Reshaping a minibinder against the metallopeptidase ImmA

A histidine on an accessible strand offered a binder two things at once: a backbone to pair with and a ring to lean against. It belonged to our target, the metallopeptidase ImmA from Flavonifractor plautii.

The target sequence was: MDTKVIAEAMCRKYETRNPFDLAASLGIIVLHEPLGEILGYYNRCYKQKFIHINEELDGYLATFTCAHEVAHAILHPNLSTPFLRAHTRFSVEKFENEADRFALDFLYDDNELLPFLERTISDAAAYMGVPQRLAKYRMGTISLF

The starting minibinder, 87 residues long, was: MSEEVRRLERELEEAYRALIEALRRYPISSEEVREALYRIHQVRARLRAALGLPPFRPEPSRVKLEYRGRVVEFPYPYGFDGYRARR

A model of the two together, with the target as the first chain:
């Protein structure tokens, strides 16, 4: 799955890289609520999509979590996470990796990341606020032409 | 293993349906939307208890609902589960 193509299409169509704006445009109900140790989850009920964000999150972590859950709403709409599974932390690594990649593809445009082509992956990871594995992915997606 | 857990999961699904219907009929800041959202949290609190999970209601808490570009905030339904009644 080419998450970069999908993320760029969403950014272009809805004119935003803010995942909360994207959720609003997609008609997704977003709840900020106490979730304990869970950062967030996606579910669908009666054809209505929901995203749940831990109310303790702020700043970047809330934004990244929202982008990750919106990715599930777009890429994995039928992979609903019931409340029980969210609290037992049951997930499929493939789909979680795709959601993380979409989140980075959506949150950052290539131009913002160009200065990091001359820097270490560690520097890029620090800028994006993600593990080096994800930063390496994102830097590898940059089109120079 | 628990019939109670299965019953609570069905109640939770019905509570989500009620919120969806309330959002179609009433303003996002309405009492009807608030009550539907509170029902969801009451059922989830009971489901957490049935699963042996600790409550996570630090004070003060809010529930924030975002839908179609509108944002409202309600007090978290602290005390609706009866466990945290003032003593």
């Amino acid at each position: 799955m080419d998450t970069k193509v999908i993320a760029e299409a969403m950014c272009r169509k809805y004119e935003t890289r803010n995942p909360f704006d994207l959720a609003a445009s997609l008609g997704i109900i977003v709840l900020h609520e106490p979730l304990g140790e869970i950062l967030g989850y996606y579910n669908r009920c009666y054809k209505q999509k929901f995203i749940h964000i831990n109310e303790e999150l702020d700043g970047y972590l809330a934004t990244f979590t929202c982008a990750h859950e919106v990715a599930h709403a777009i890429l994995h709409p039928n992979l609903s996470t019931p409340f029980l599974r969210a609290h037992t932390r049951f997930s499929v690594e493939k789909f979680e990796n795709e959601a993380d990649r979409f989140a980075l593809d959506f949150l950052y445009d290539d131009n913002e990341l160009l200065p990091f082509l001359e820097r270490t992956i560690s520097d890029a990871a620090a800028y994006m606020g993600v593990p080096q594995r994800l930063a390496k992915y994102r830097m590898g997606t940059i089109s120079l032409f | 293993m628990s019939e109670e857990v299965r019953r609570l999961e069905r109640e939770l699904e019905e509570a989500y349906r009620a919120l969806i219907e309330a959002l179609r009929r009433y303003p996002i800041s309405s009492e009807e939307v608030r009550e539907a959202l509170y029902r969801i949290h009451q059922v989830r609190a009971r489901l957490r208890a049935a699963l042996g999970l600790p409550p996570f209601r630090p004070e003060p808490s809010r529930v924030k609902l975002e839908y179609r570009g509108r944002v409202v905030e309600f007090p978290y339904p602290y005390g609706f589960d009866g466990y945290r009644a003032r003593r």

Every complex here was modelled, and every binding outcome was a prediction from those models rather than a measurement.

That histidine was the target's His32. The binder's first strand paired with its backbone and that of neighbouring Val30, while two binder helices lay against the adjoining surface. Each mutant was made from the running best, initially the starting design, and compared with it.

Introduced into the starting design, R44L produced a predicted loss in binding. Arg44, on the binder's second helix, had formed a salt bridge with target Glu33 and touched target Phe83. Leucine kept only the hydrophobic contact, suggesting that the charge pair mattered.

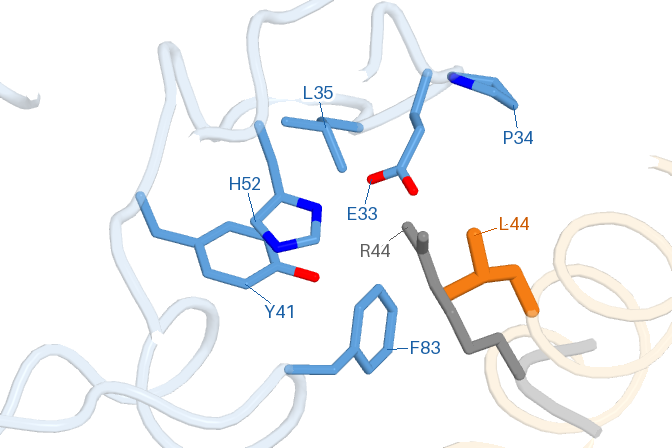
R44L is shown near target Glu33, Tyr41 and Phe83, with the old side chain gray, the new one orange and target residues blue. Dashes in these pictures mark polar contacts in a single prediction; a bond that most other predictions lack is treated as absent in the text.

E73I made the binder bind better in the prediction and joined the running best. Neither side chain at this second-strand position made lasting contact with the target. Elsewhere, binder Glu9 gained a salt bridge to target Arg85, and binder Arg44 a hydrogen bond to target Tyr41, while contacts with target Phe83 and His87 lapsed. Isoleucine favors strands, so it may have helped by steadying the fold.

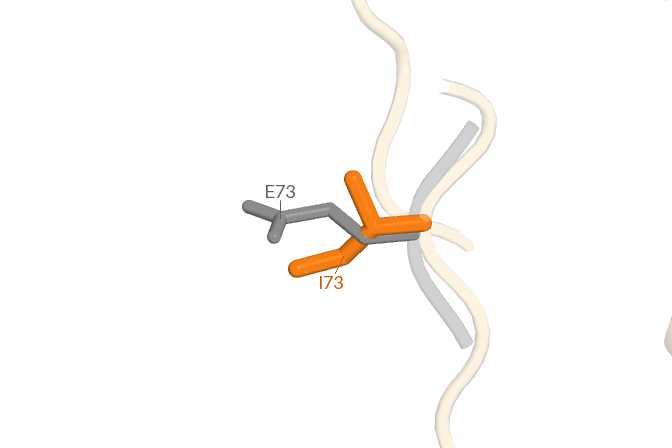
E73I is shown with no target residue close enough to draw.

Adding E9D/E66D was expected to make binding far weaker. On the binder's first helix, Asp9 lost the bridge to target Arg85. On its first strand, Asp66 lost the hydrogen bonds to target Val30 and His32, and the whole binder sat differently. Aspartate keeps the charge but has less reach, a plausible cause, though neither mutation was tested alone.

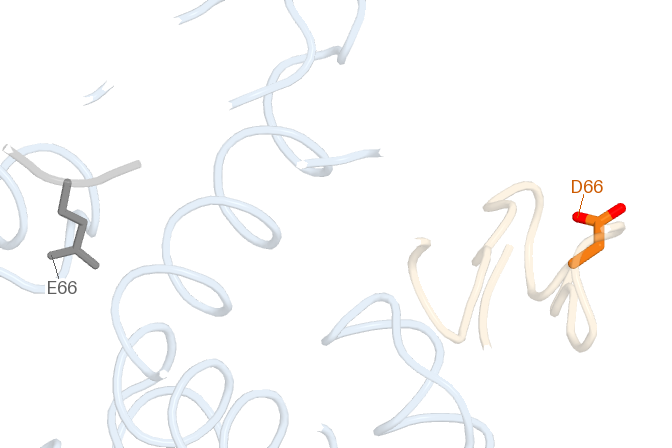
E66D is shown with the old binder laid onto the new pose and no target residue within drawing range.

F56V/K64Y produced a large predicted loss. Phe56, in a binder loop, had rested against target Pro34, Leu35 and Ile38, whereas valine reached only Pro34. The binder's new Tyr64 kept the strand pairing with target His32 and added a hydrogen bond. The shrunken hydrophobic contact seemed the likelier cause.

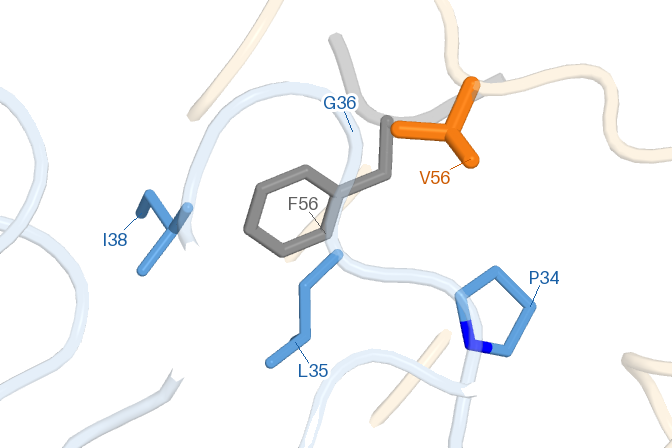
F56V is shown beside target Pro34, Leu35, Gly36 and Ile38.

K64E left the modelled binding about the same, and the running best stood. Like lysine, glutamate lay against target His32 and bonded to its backbone. That bond used only main-chain atoms, which may explain why reversing the charge was tolerated.

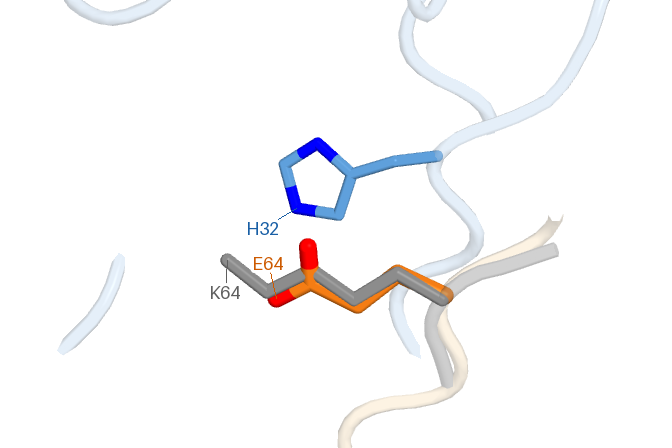
K64E is shown beside target His32.

Adding Y67K was predicted to weaken binding greatly. Tyr67, on the binder's first strand, had covered target Ile29, and the mutant could not be placed reliably on the target. A flexible, charged lysine was probably a poor substitute for a ring against that nonpolar side chain.

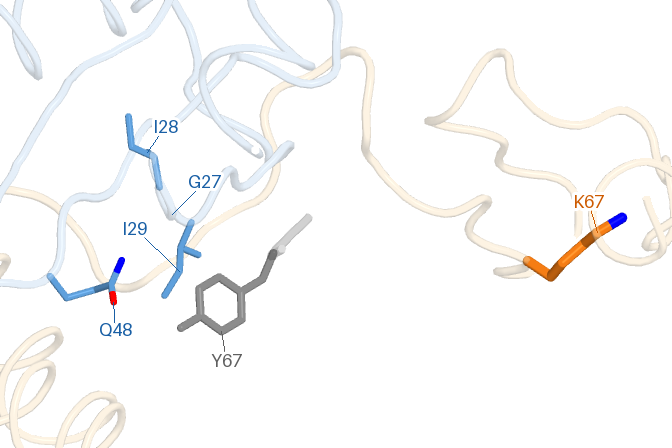
Y67K is laid onto the earlier design's pose, near target Gly27, Ile28, Ile29 and Gln48.

Introduced into the running best, R57Y produced a predicted gain and was carried forward with E73I. Neither residue at this binder loop position held a stable contact, so the interface did not explain the gain. Binder Glu9 even lost its bridge to target Arg85, suggesting that this pair was dispensable.

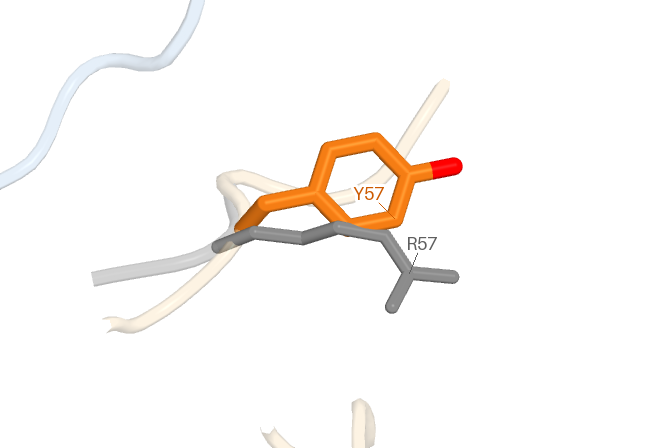
R57Y is shown without target residues, none being near enough.

Y16N/L51H made the binder bind far worse in the model. Tyr16, on its first helix, had spanned target Asn43, Cys45, Phe50 and His52, hydrogen bonding to the last. Asparagine reached only Cys45. On the second helix, binder His51 settled against target Leu84, which leucine had only grazed. Losing the broad aromatic contact was the more plausible cause, though the mutations were not separated.

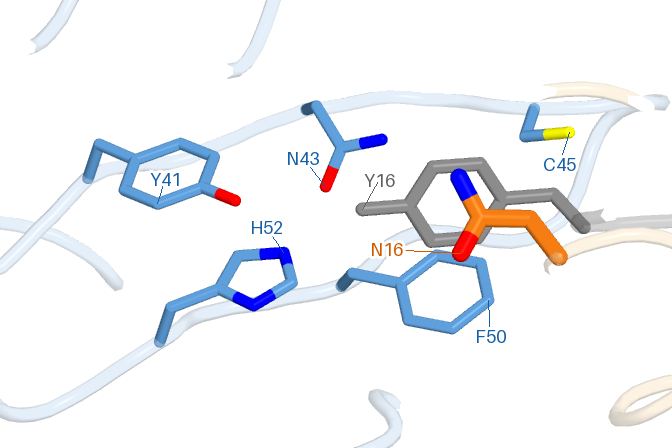
Y16N is shown among target Tyr41, Asn43, Cys45, Phe50 and His52.

Adding Y16F/L65F was expected to make binding much weaker, and no dependable arrangement of the complex emerged. Phenylalanine at binder position 16 lacked the hydroxyl for bonding to target His52. At strand position 65, it put a bulkier group where leucine had fitted against target Leu31. Either change, or both, could have been responsible.

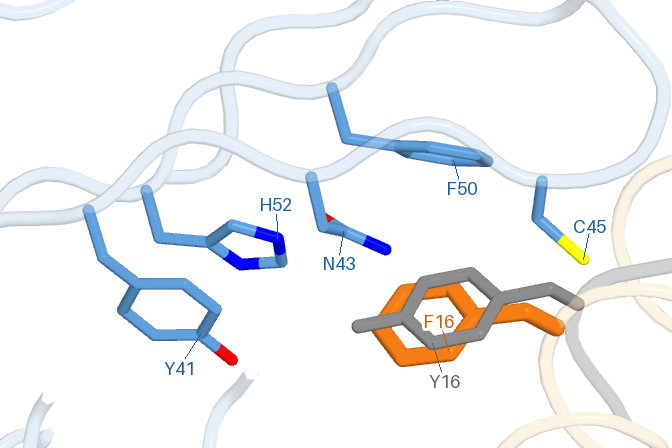
Y16F is shown with target Tyr41, Asn43, Cys45, Phe50 and His52.

L51K/E59K produced a computed gain in binding, and both mutations entered the running best. Binder Lys51 gave up leucine's glancing contacts with target Leu84 and His87, while binder Lys59, in the loop, just brushed target Glu56. Binder Glu13 also came against target Tyr46. A positive charge near Glu56 may have helped, but neither mutation could be credited alone.

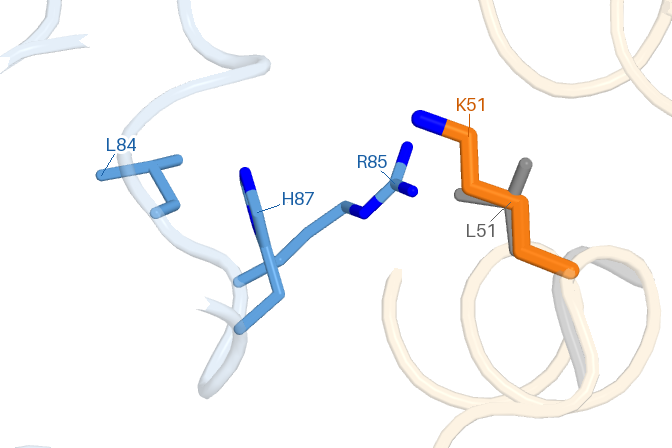
L51K is shown near target Leu84, Arg85 and His87.

I28V made the binder a worse predicted partner. Neither isoleucine nor valine at this binder loop position engaged the target consistently, so the contacts left the loss unexplained.

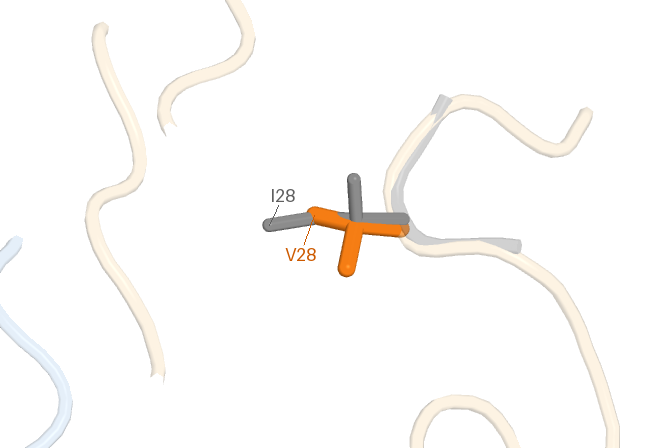
I28V is shown with no target residue in drawing range.

Adding R44L, now to the updated running best, was predicted to make binding far weaker. Binder Arg44 had held both target Glu33 and Tyr41, and leucine made no lasting contact in exchange. Its short, nonpolar side chain could supply neither the salt bridge nor the hydrogen bond, which likely explained the loss.

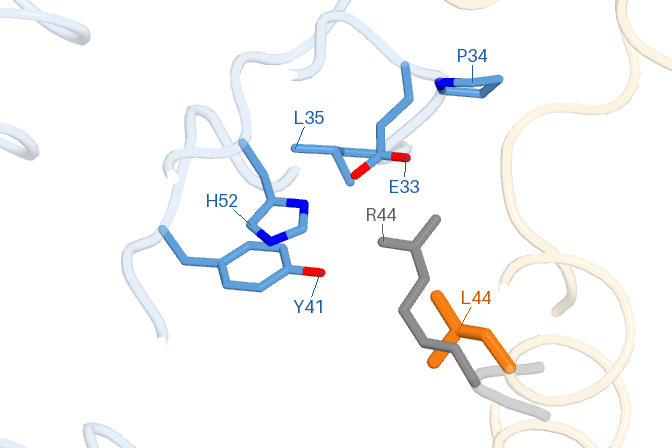
R44L is shown near target Glu33, Pro34, Leu35, Tyr41 and His52.

Y26H/I28V produced a loss in modelled binding. Both binder loop positions lacked stable target contacts before and after. Binder Leu19 regained a contact with target Phe50, while binder Glu13 left target Tyr46. Since I28V alone had already been unfavorable, the histidine's part remained unclear.

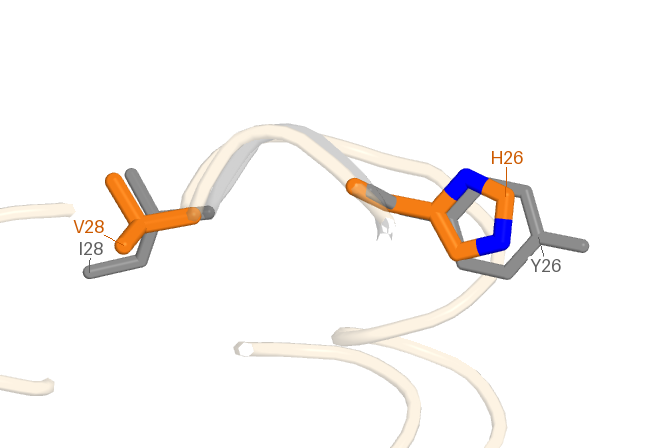
Y26H/I28V is shown with no target residue near enough to include.

I20L/K51A made the binder bind far worse, by prediction. On the first helix, binder Leu20 touched target Gln48 and Phe50 as isoleucine had, and binder Ala51 newly met target Leu84. The second helix gained other contacts nearby, but binder Leu23 lost target Ile29, and binder Phe56 lost target Ile38. A shift in seating may have traded useful contacts for less useful ones.

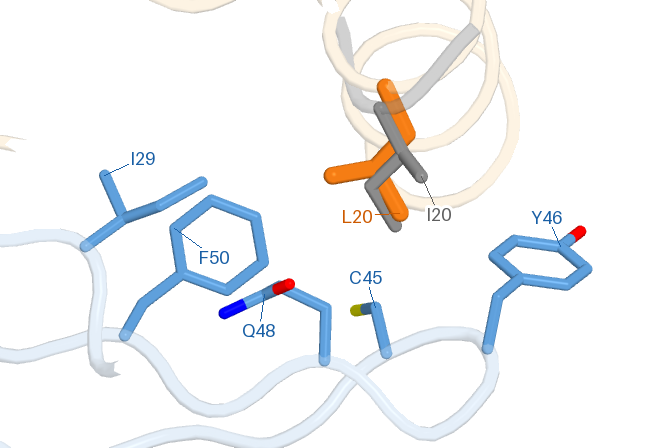
I20L is shown among target Ile29, Cys45, Tyr46, Gln48 and Phe50.

Adding F56N/E66S was expected to weaken binding sharply. Binder Asn56 kept target Leu35 and Gly36 but lost Pro34 and Ile38. Binder Ser66 preserved the backbone bond to target Val30 but not the hydrogen bond to His32. Both smaller side chains may have contributed.

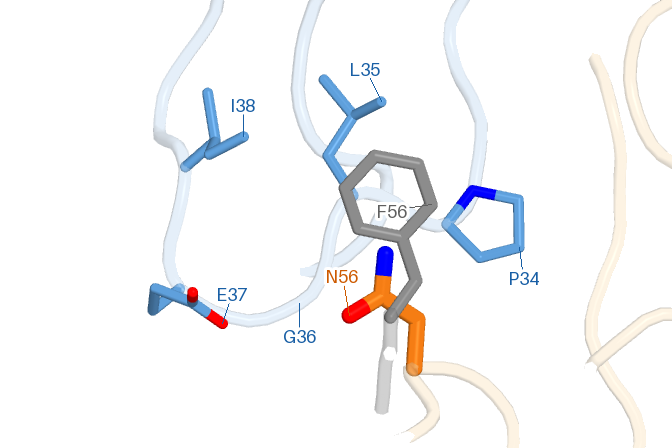
F56N is shown beside the target loop from Pro34 to Ile38.

Introduced into the running best, F56N/Y67S produced a large predicted loss. Binder Asn56 left the target's Pro34 loop for Phe83, and binder Ser67 made no stable contact. Binder Leu23 also parted from target Ile29. Removing both rings probably uncovered nonpolar surface that small polar residues could not protect.

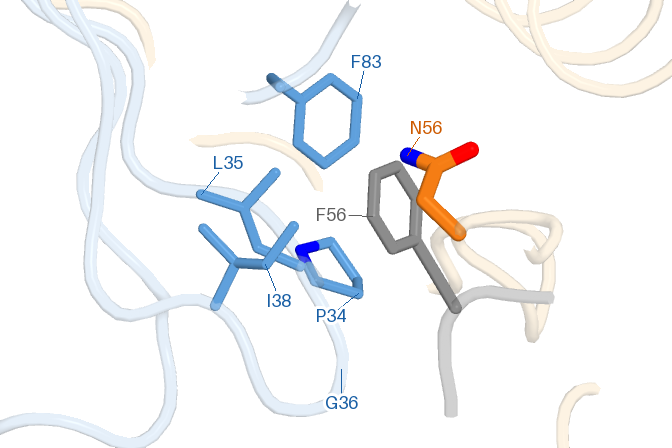
F56N is shown with target Pro34, Leu35, Gly36, Ile38 and Phe83.

The overall best design carried L51K/R57Y/E59K/E73I and was predicted to bind far better than the start, with a confidently modelled interface.

Its sequence was: MSEEVRRLERELEEAYRALIEALRRYPISSEEVREALYRIHQVRARLRAAKGLPPFYPKPSRVKLEYRGRVVIFPYPYGFDGYRARR

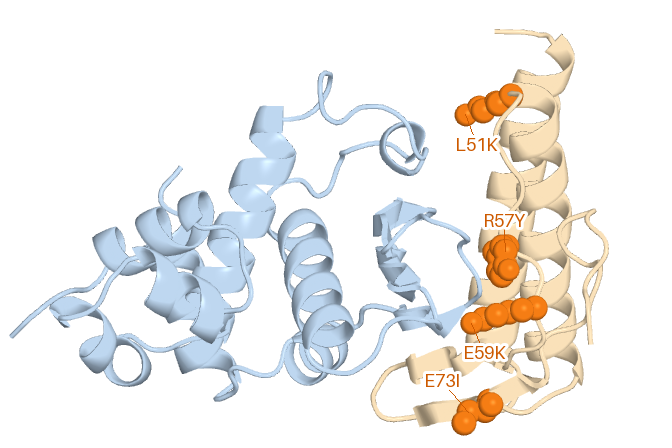
The whole final complex is shown with the target pale blue, the binder pale orange and the side chains of L51K/R57Y/E59K/E73I as orange spheres.

So what did this target want? The predictions favored a binder strand paired with target Val30 and His32, with arginine at binder position 44 for target Glu33 and Tyr41, and tyrosine at 67 over target Ile29. Binder position 64 accepted either charge. On evidence from paired mutations only, they also favored keeping binder Tyr16 and Ile20 against target Phe50, binder Phe56 on the target's Pro34 loop, and binder Leu65 and Glu66 beside target Leu31 and His32.

The predictions argued against shrinking the interface rings or replacing the arginine with leucine, and even conservative swaps such as I28V carried a cost. The predicted gains came from positions with little or no direct contact, while the central side chains stayed intact.